The target is an EthD domain-containing protein from the fungal family Herpotrichiellaceae. The site is a largely helical patch of its surface, where hydrophobic side chains lie among charged ones.

Target sequence: MSLQKVDRISILCKRKPGISEDEFHNYWANHHGPLCQELLCKYGIIKYNQFHITPEYKDKLAAFGVQAPSYDGMAEFLVHRFEDMVTFFTAPEYLEKIRPDELKFVDQDTIIFLAGVDYVVVDNNKPVVHKGDSAFSDRRMKNIYPSKL

The starting design is a 69-residue helical minibinder: MSELETLAGIFVFQLIQRGESVEEVREAAREFLNDRELLKRELREAFKDVEDVDELVDYVFERFRRLVR

Backbone model:
């Protein structure tokens, strides 16, 4: 059994002021998502997932007594390398087609980028064994970046 | 992708995210394309101790040329 090492980029956001939760989720799923599909495939994105934080689930968490940030969605990307996301987000097609559409429904002041690696412990209801070379190590300790970005 | 190519991508990514329109981004890119010394200064300020800033400029120019077509 071999484990695929992938990077995850996640983007949390709130809906643009002035639109309803129904408008945000409908537009994101039914318009923005399809708009992105071809370009995401062209740039080798392994998986693009929309995590919709709907009023029903906000209510469920509140009833459960759990504290959570007030966000409306999280876009999730799995890529082979972090640089694949940099390439996608700097592509001419992204600038021309995707970025203007994001500005229509996302509150830009609330966007938070998260980047990291997935470390799967249980998959499809089964334990994942990590031994030897598959044991977690911080691969970023080998990449020394310039003193500022 | 080299470390310099990655830094160039990060710089361009930040420019795109700051822009409020396609034309605003393209105007900024054209300004840099027409003023190499301005771009060099901005890159030195953004990325401390870059050994070959001229090579970094060339990578950024390549990306900008694609954006302004």
């Amino acid at each position: 059994m071999s484990l695929q090492k992938v990077d995850r980029i996640s983007i949390l956001c709130k809906r643009k002021p002035g639109i309803s939760e129904d408008e945000f989720h409908n537009y994101w799923a039914n318009h923005h998502g399809p708009l992105c599909q071809e370009l995401l495939c062209k740039y080798g994105i392994i998986k693009y997932n929309q995590f919709h934080i709907t009023p029903e689930y906000k209510d469920k968490l509140a009833a459960f007594g759990v504290q959570a940030p007030s966000y409306d969605g999280m876009a999730e990307f799995l890529v082979h390398r972090f640089e694949d996301m940099v390439t996608f987000f700097t592509a001419p097609e992204y600038l021309e087609k995707i970025r203007p559409d994001e500005l229509k429904f996302v509150d830009q002041d609330t966007i938070i980028f998260l980047a990291g690696v997935d470390y799967v412990v249980v998959d499809n209801n089964k334990p994942v064994v990590h031994k030897g070379d598959s044991a977690f190590s911080d691969r970023r300790m080998k990449n020394i970046y310039p003193s500022k970005l | 992708m080299s470390e310099l190519e990655t830094l160039a991508g990060i710089f361009v990514f930040q420019l795109i995210q700051r822009g409020e329109s396609v034309e605003e981004v393209r105007e900024a890119a054209r300004e840099f394309l027409n003023d190499r010394e301005l771009l060099k200064r901005e890159l030195r300020e953004a990325f401390k101790d870059v050994e070959d800033v001229d090579e970094l400029v060339d990578y950024v120019f390549e990306r900008f040329r694609r954006l302004v077509r």

The site centers on the target's Glu83 to Leu103 stretch, with Phe113 on a nearby strand. All structures here are modeled, so every effect on binding is a prediction rather than a measurement. Mutations are always in the binder, and each variant is compared with the parent sequence, the best design so far, which it replaces only if it does better.

Take Glu45→Tyr with Lys48→Leu. Glu45 has no stable contact with the target, and Lys48 only grazes the target's Lys148. Is predicted binding stronger or weaker? Neither; it is about equal. Neither new side chain engages the target, which probably explains the indifference.

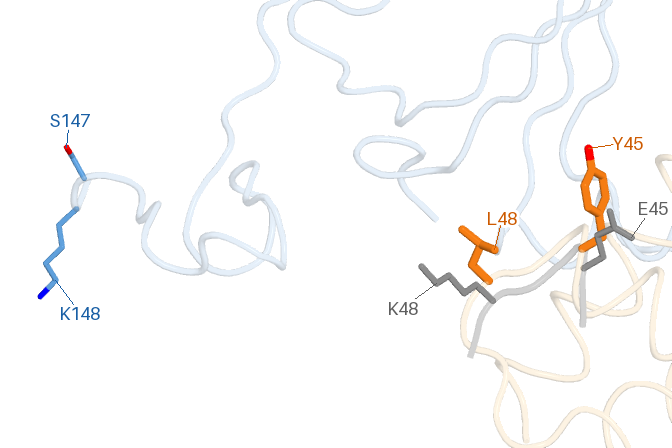
Lys48→Leu and Glu45→Tyr with the target's Ser147 and Lys148, showing old side chains in gray, new ones in orange and target residues in blue. These views use one predicted model apiece and draw its polar contacts as dashes; the text goes by what most predictions agree on, which may be fewer bonds.

Arg26 forms a salt bridge with the target's Glu96, while Ala46 makes no lasting contact. Is modeled binding better after Arg26→Asn and Ala46→Glu? No, it's worse, and no reliable bound arrangement emerges. Asparagine is short and uncharged, but with no contacts to inspect, either mutation could be responsible.

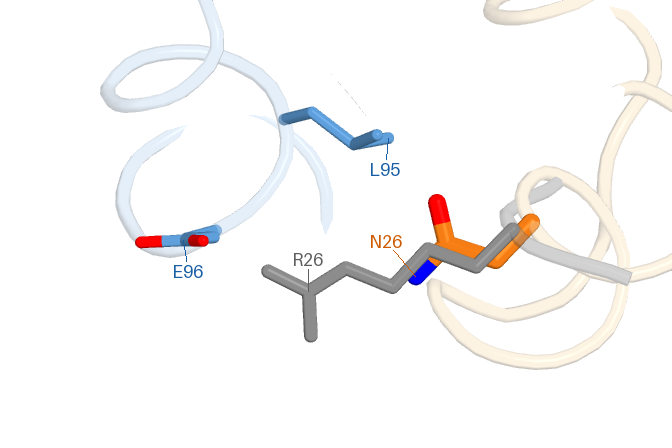
Arg26→Asn with the target's Leu95 and Glu96.

Thr6 brushes the target's Glu83, Val22 rests against its Leu95, and Arg66 skims its Pro92. Do Thr6→Leu, Val22→Ala and Arg66→Lys leave the target more firmly bound in the model? Yes, more firmly, and this becomes the parent sequence. Leu6 nestles against the target's Val86 and Leu149, while Ala22 and Lys66 keep their predecessors' contacts. The added hydrophobic contact is a plausible cause, though it isn't isolated. Arg26 loses its salt bridge here, so that pairing seems dispensable.

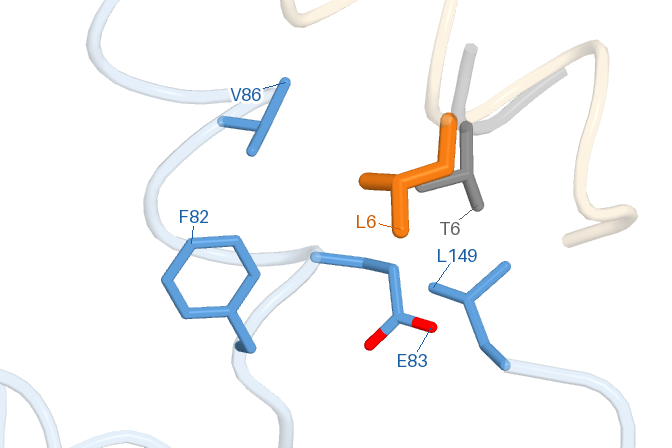
Thr6→Leu with the target's Phe82, Glu83, Val86 and Leu149.

Ile16 sits among the target's Thr90, Tyr94 and Leu95, and Val25 also meets Leu95. If the binder carried Ile16→Arg and Val25→Ile, would predicted binding get stronger? No, it would weaken sharply, leaving no dependable picture of the complex. A long, charged arginine probably suits this greasy spot poorly, although the larger Ile25 may contribute.

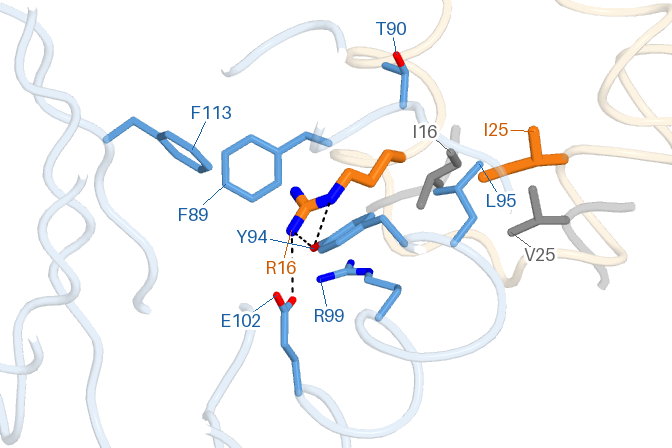
Ile16→Arg and Val25→Ile with target residues including Thr90, Tyr94, Leu95 and Arg99.

Next come Leu6→Phe and Arg26→Phe. Leu6 lies against the target's Val86 and Leu149, and Arg26 now only brushes its Leu95 and Glu96. Stronger or weaker, as computed? Much weaker. Phe6 trades leucine's partners for the target's Phe82, and Phe26 leans on Leu95 and Glu96. The first ring may fit poorly where leucine sat, and the second offers no charge to complement the glutamate.

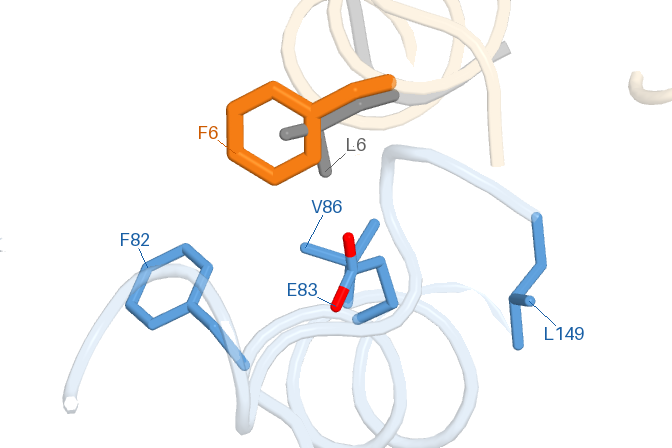
Leu6→Phe with the target's Phe82, Glu83, Val86 and Leu149.

Phe13 presses against the target's Phe89 and Phe113, while Arg26 has its light contact with Leu95 and Glu96. Is predicted binding better after Phe13→Ala and Arg26→Lys? Not better; it is roughly unchanged. Ala13 gives up the aromatic contacts and just grazes the target's Thr90, while Lys26 forms a salt bridge with Glu96. A gain may offset a loss, or both changes may matter little.

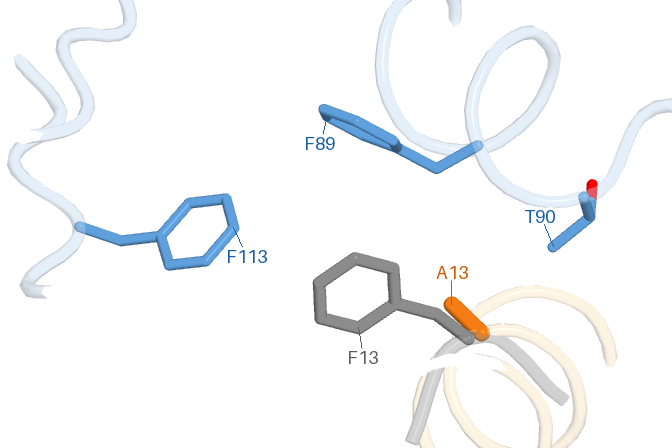
Phe13→Ala with the target's Phe89, Thr90 and Phe113.

Do Ile16→Val and Glu20→Lys give a firmer modeled hold, where Ile16 meets the target's Thr90, Tyr94 and Leu95 and Glu20 just reaches its Leu103? No, a far looser one. Val16 retains only Tyr94, and Lys20 stays at the margin. Valine is just one carbon smaller, suggesting that fit matters as well as greasiness, though the charge reversal near the target's Arg99 could also hurt.

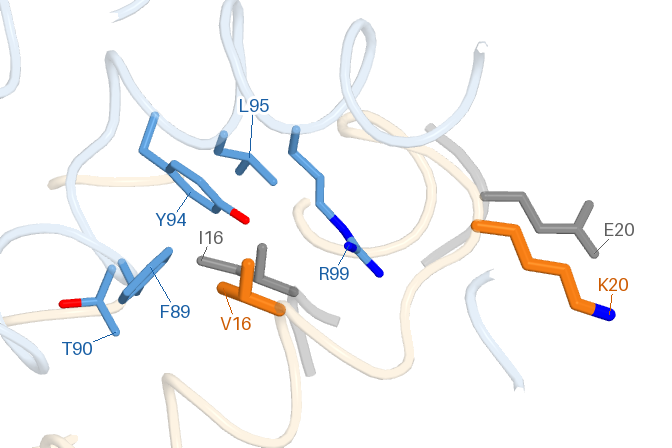
Ile16→Val and Glu20→Lys with target residues including Thr90, Tyr94, Leu95 and Arg99.

With Ile16 tucked against the target's Thr90, Tyr94 and Leu95, and Lys66 skimming its Pro92, would Ile16→Glu and Lys66→Arg strengthen predicted binding? No, it would weaken greatly, with no trustworthy placement of the binder. Arg66 merely restores the starting residue, so the likelier cause is the cost of stripping water from a carboxylate among nonpolar neighbors.

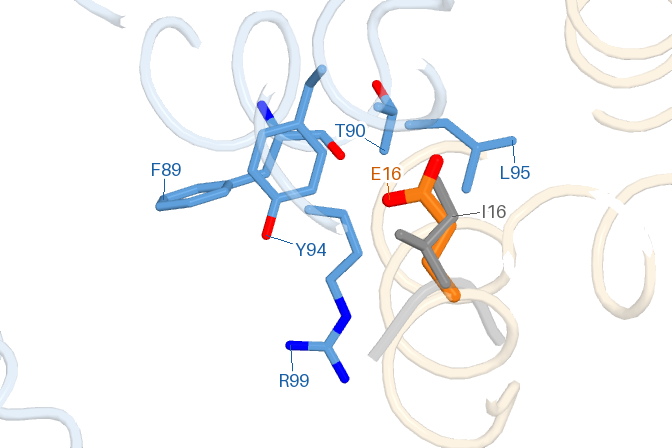
Ile16→Glu with the target's Phe89, Thr90, Tyr94, Leu95 and Arg99.

Now consider Phe13→Leu and Gln17→Ile. Phe13 contacts the target's Phe89 and Phe113, and Gln17 hydrogen-bonds to its Tyr94 and Arg99. Is computed binding stronger or weaker? Weaker. Leu13 keeps only Phe89, and Ile17 keeps only a backbone hydrogen bond to Arg99, while Leu6 picks up the target's Glu83. Since a variant with alanine at 13 held level, glutamine's lost hydrogen bonds are the more tempting explanation, though Lys26 may have compensated there.

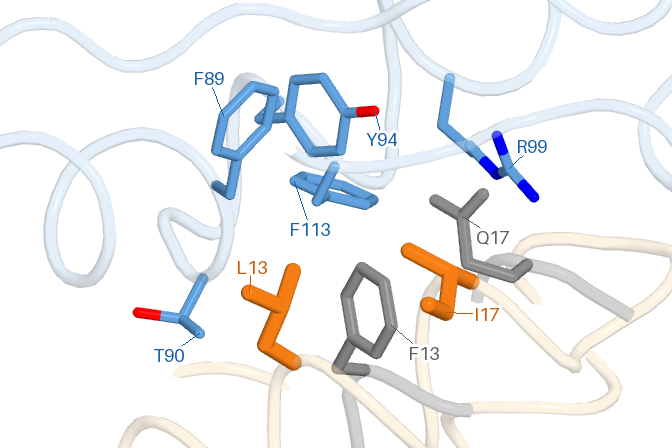
Phe13→Leu and Gln17→Ile with target residues including Phe89, Tyr94, Arg99 and Phe113.

Leu6 lies on the target's Val86 and Leu149, and Gly9 is faintly in touch with its Val86 and Thr90. Is modeled binding better after Leu6→Arg and Gly9→Ala? No, it's worse. Arg6 finds no stable partner, while Ala9 is as marginal as glycine was. Losing leucine's hydrophobic contacts is the likely cost.

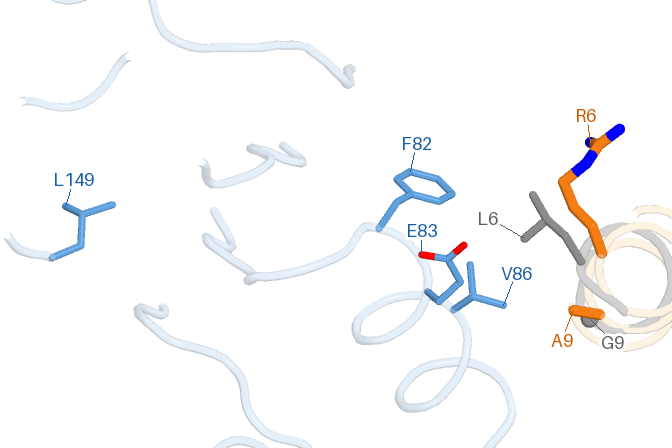
Leu6→Arg and Gly9→Ala with the target's Phe82, Glu83, Val86 and Leu149.

Arg26 only skirts the target's Leu95 and Glu96, and Leu56 has no lasting contact. Do Arg26→Lys and Leu56→Val leave the target more firmly bound in the prediction? Yes, and both join the parent sequence. Lys26 lies against Leu95 and forms a salt bridge with Glu96, while Val56 stays out of the interface. Lysine's carbon chain and charged tip seem to suit this pair, though an indirect effect of Val56 is possible.

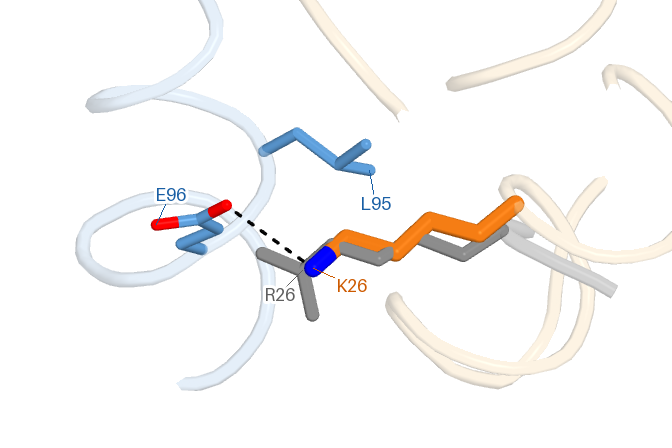
Arg26→Lys with the target's Leu95 and Glu96.

Gly19 grazes the target's Arg99, Arg63 hydrogen-bonds to its Thr90, and Leu67 covers its Pro92 and Leu95. With Gly19→Val, Arg63→Lys and Leu67→Tyr, would predicted binding get stronger? No, it would stay about the same. Val19 remains peripheral, Lys63 keeps the hydrogen bond and settles against Thr90, and Tyr67 retains leucine's partners while bonding to Thr90's backbone. Lys66 also closes on Pro92. But Ile16 trades Thr90 and Tyr94 for Arg99, and Lys26 slips off Leu95, so gains and losses may cancel.

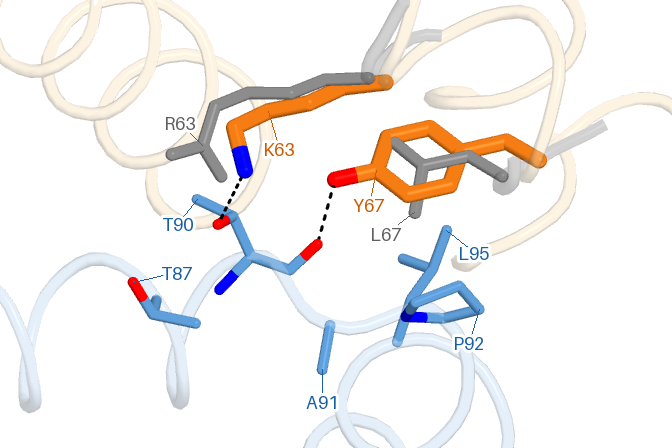
Leu67→Tyr and Arg63→Lys with target residues including Thr90, Pro92 and Leu95.

Take Gly9→Ile with Ile16→Asp, where Gly9 is close to the target's Val86 and Thr90, and Ile16 fits against its Thr90, Tyr94 and Leu95. Stronger or weaker in the model? Far weaker, with no credible bound structure. Aspartate again puts a charge in a hydrophobic spot, and a bulky Ile9 might also crowd the interface.

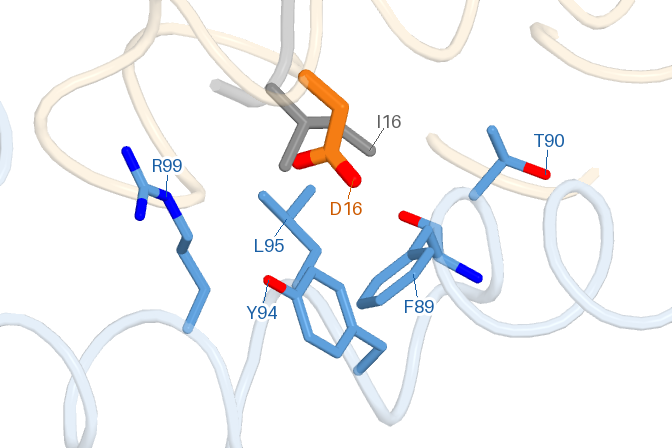
Ile16→Asp with the target's Phe89, Thr90, Tyr94, Leu95 and Arg99.

Ile10 lightly touches the target's Val86 and Leu149, while Lys48 and Asp49 make no stable contact. Is computed binding better after Ile10→Val, Lys48→Gln and Asp49→Tyr? Not better; it is about the same. Val10 brushes only Val86, Gln48 finds no partner, and Tyr49 leans on the target's Lys148. These outlying contacts appear to count for little.

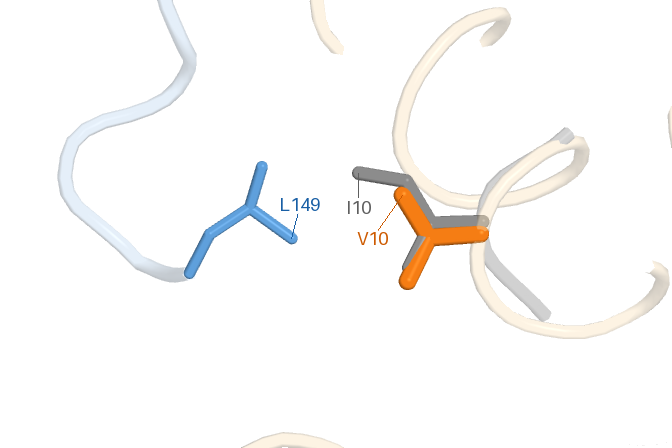
Ile10→Val with the target's Leu149.

Lys66 skims the target's Pro92, and Leu67 rests on both Pro92 and Leu95. Do Lys66→Tyr and Leu67→Met make the predicted hold firmer? No, it is less firm. Tyr66 takes up Pro92, while Met67 keeps only Leu95. Spanning both from position 67, as leucine and tyrosine do, may be preferable, but Tyr66 could itself be the problem.

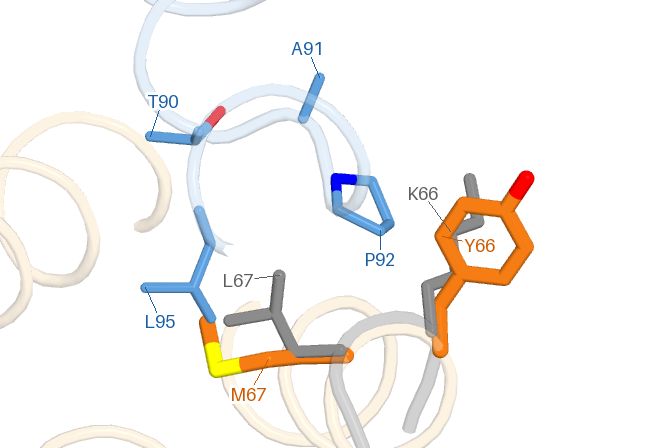
Leu67→Met and Lys66→Tyr with the target's Thr90, Ala91, Pro92 and Leu95.

Phe61 makes no lasting contact, and Arg63 hydrogen-bonds to the target's Thr90. If the binder carried Phe61→Leu and Arg63→Tyr, would modeled binding get stronger? Yes, it would, and both mutations are kept. Tyr63 lies against Thr90 without the hydrogen bond, and Leu61 stays clear of the target. A ring may cover threonine better than a flexible arginine does, though Leu61 could help by altering the binder's own packing.

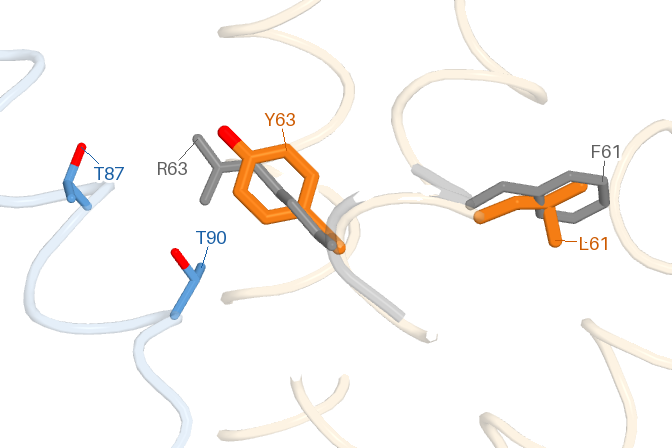
Arg63→Tyr and Phe61→Leu with the target's Thr87 and Thr90.

That variant is the best overall, predicted to bind far better than the starting design and with a confidently modeled interface. It carries Thr6→Leu, Val22→Ala, Arg26→Lys, Leu56→Val, Phe61→Leu, Arg63→Tyr and Arg66→Lys.

Final sequence: MSELELLAGIFVFQLIQRGESAEEVKEAAREFLNDRELLKRELREAFKDVEDVDEVVDYVLEYFRKLVR

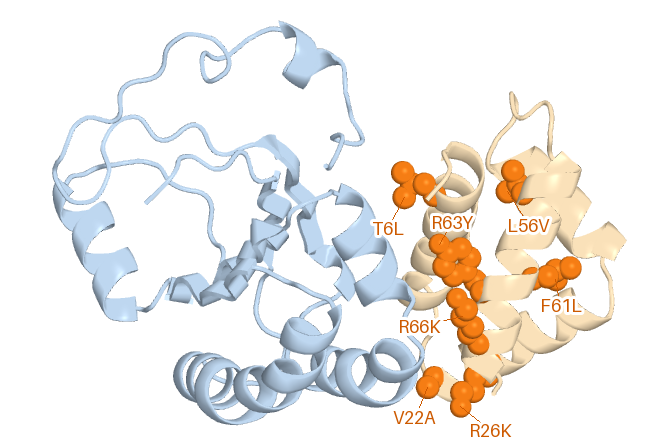
The whole final complex, with the target in pale blue, the binder in pale orange and side chains that differ from the start as orange spheres.

Because the mutations came in groups, the lessons for single positions are inferences. Above all, the predictions favor hydrophobic cover over the target's Thr90, Tyr94 and Leu95. The binder's Ile16 is central, and every variant that made it charged or smaller fared far worse. Around it, Val12 and Tyr63 meet Thr90, Ala22 and Val25 meet Leu95, and Leu67 spans Pro92 and Leu95. Phe13 reaches the target's Phe89 and Phe113, though the need for its ring is less certain.

Toward the edges, the predictions favor leucine at binder position 6 against the target's Glu83 and Val86, glutamine at 17 to hydrogen-bond with Tyr94 and Arg99, and lysine at 26 to lie along Leu95 and pair with Glu96. They argue against charge or lost bulk at 16, phenylalanine or arginine at 6, and uncharged replacements at 26, and they show no benefit from remodeling positions 45, 48 and 49.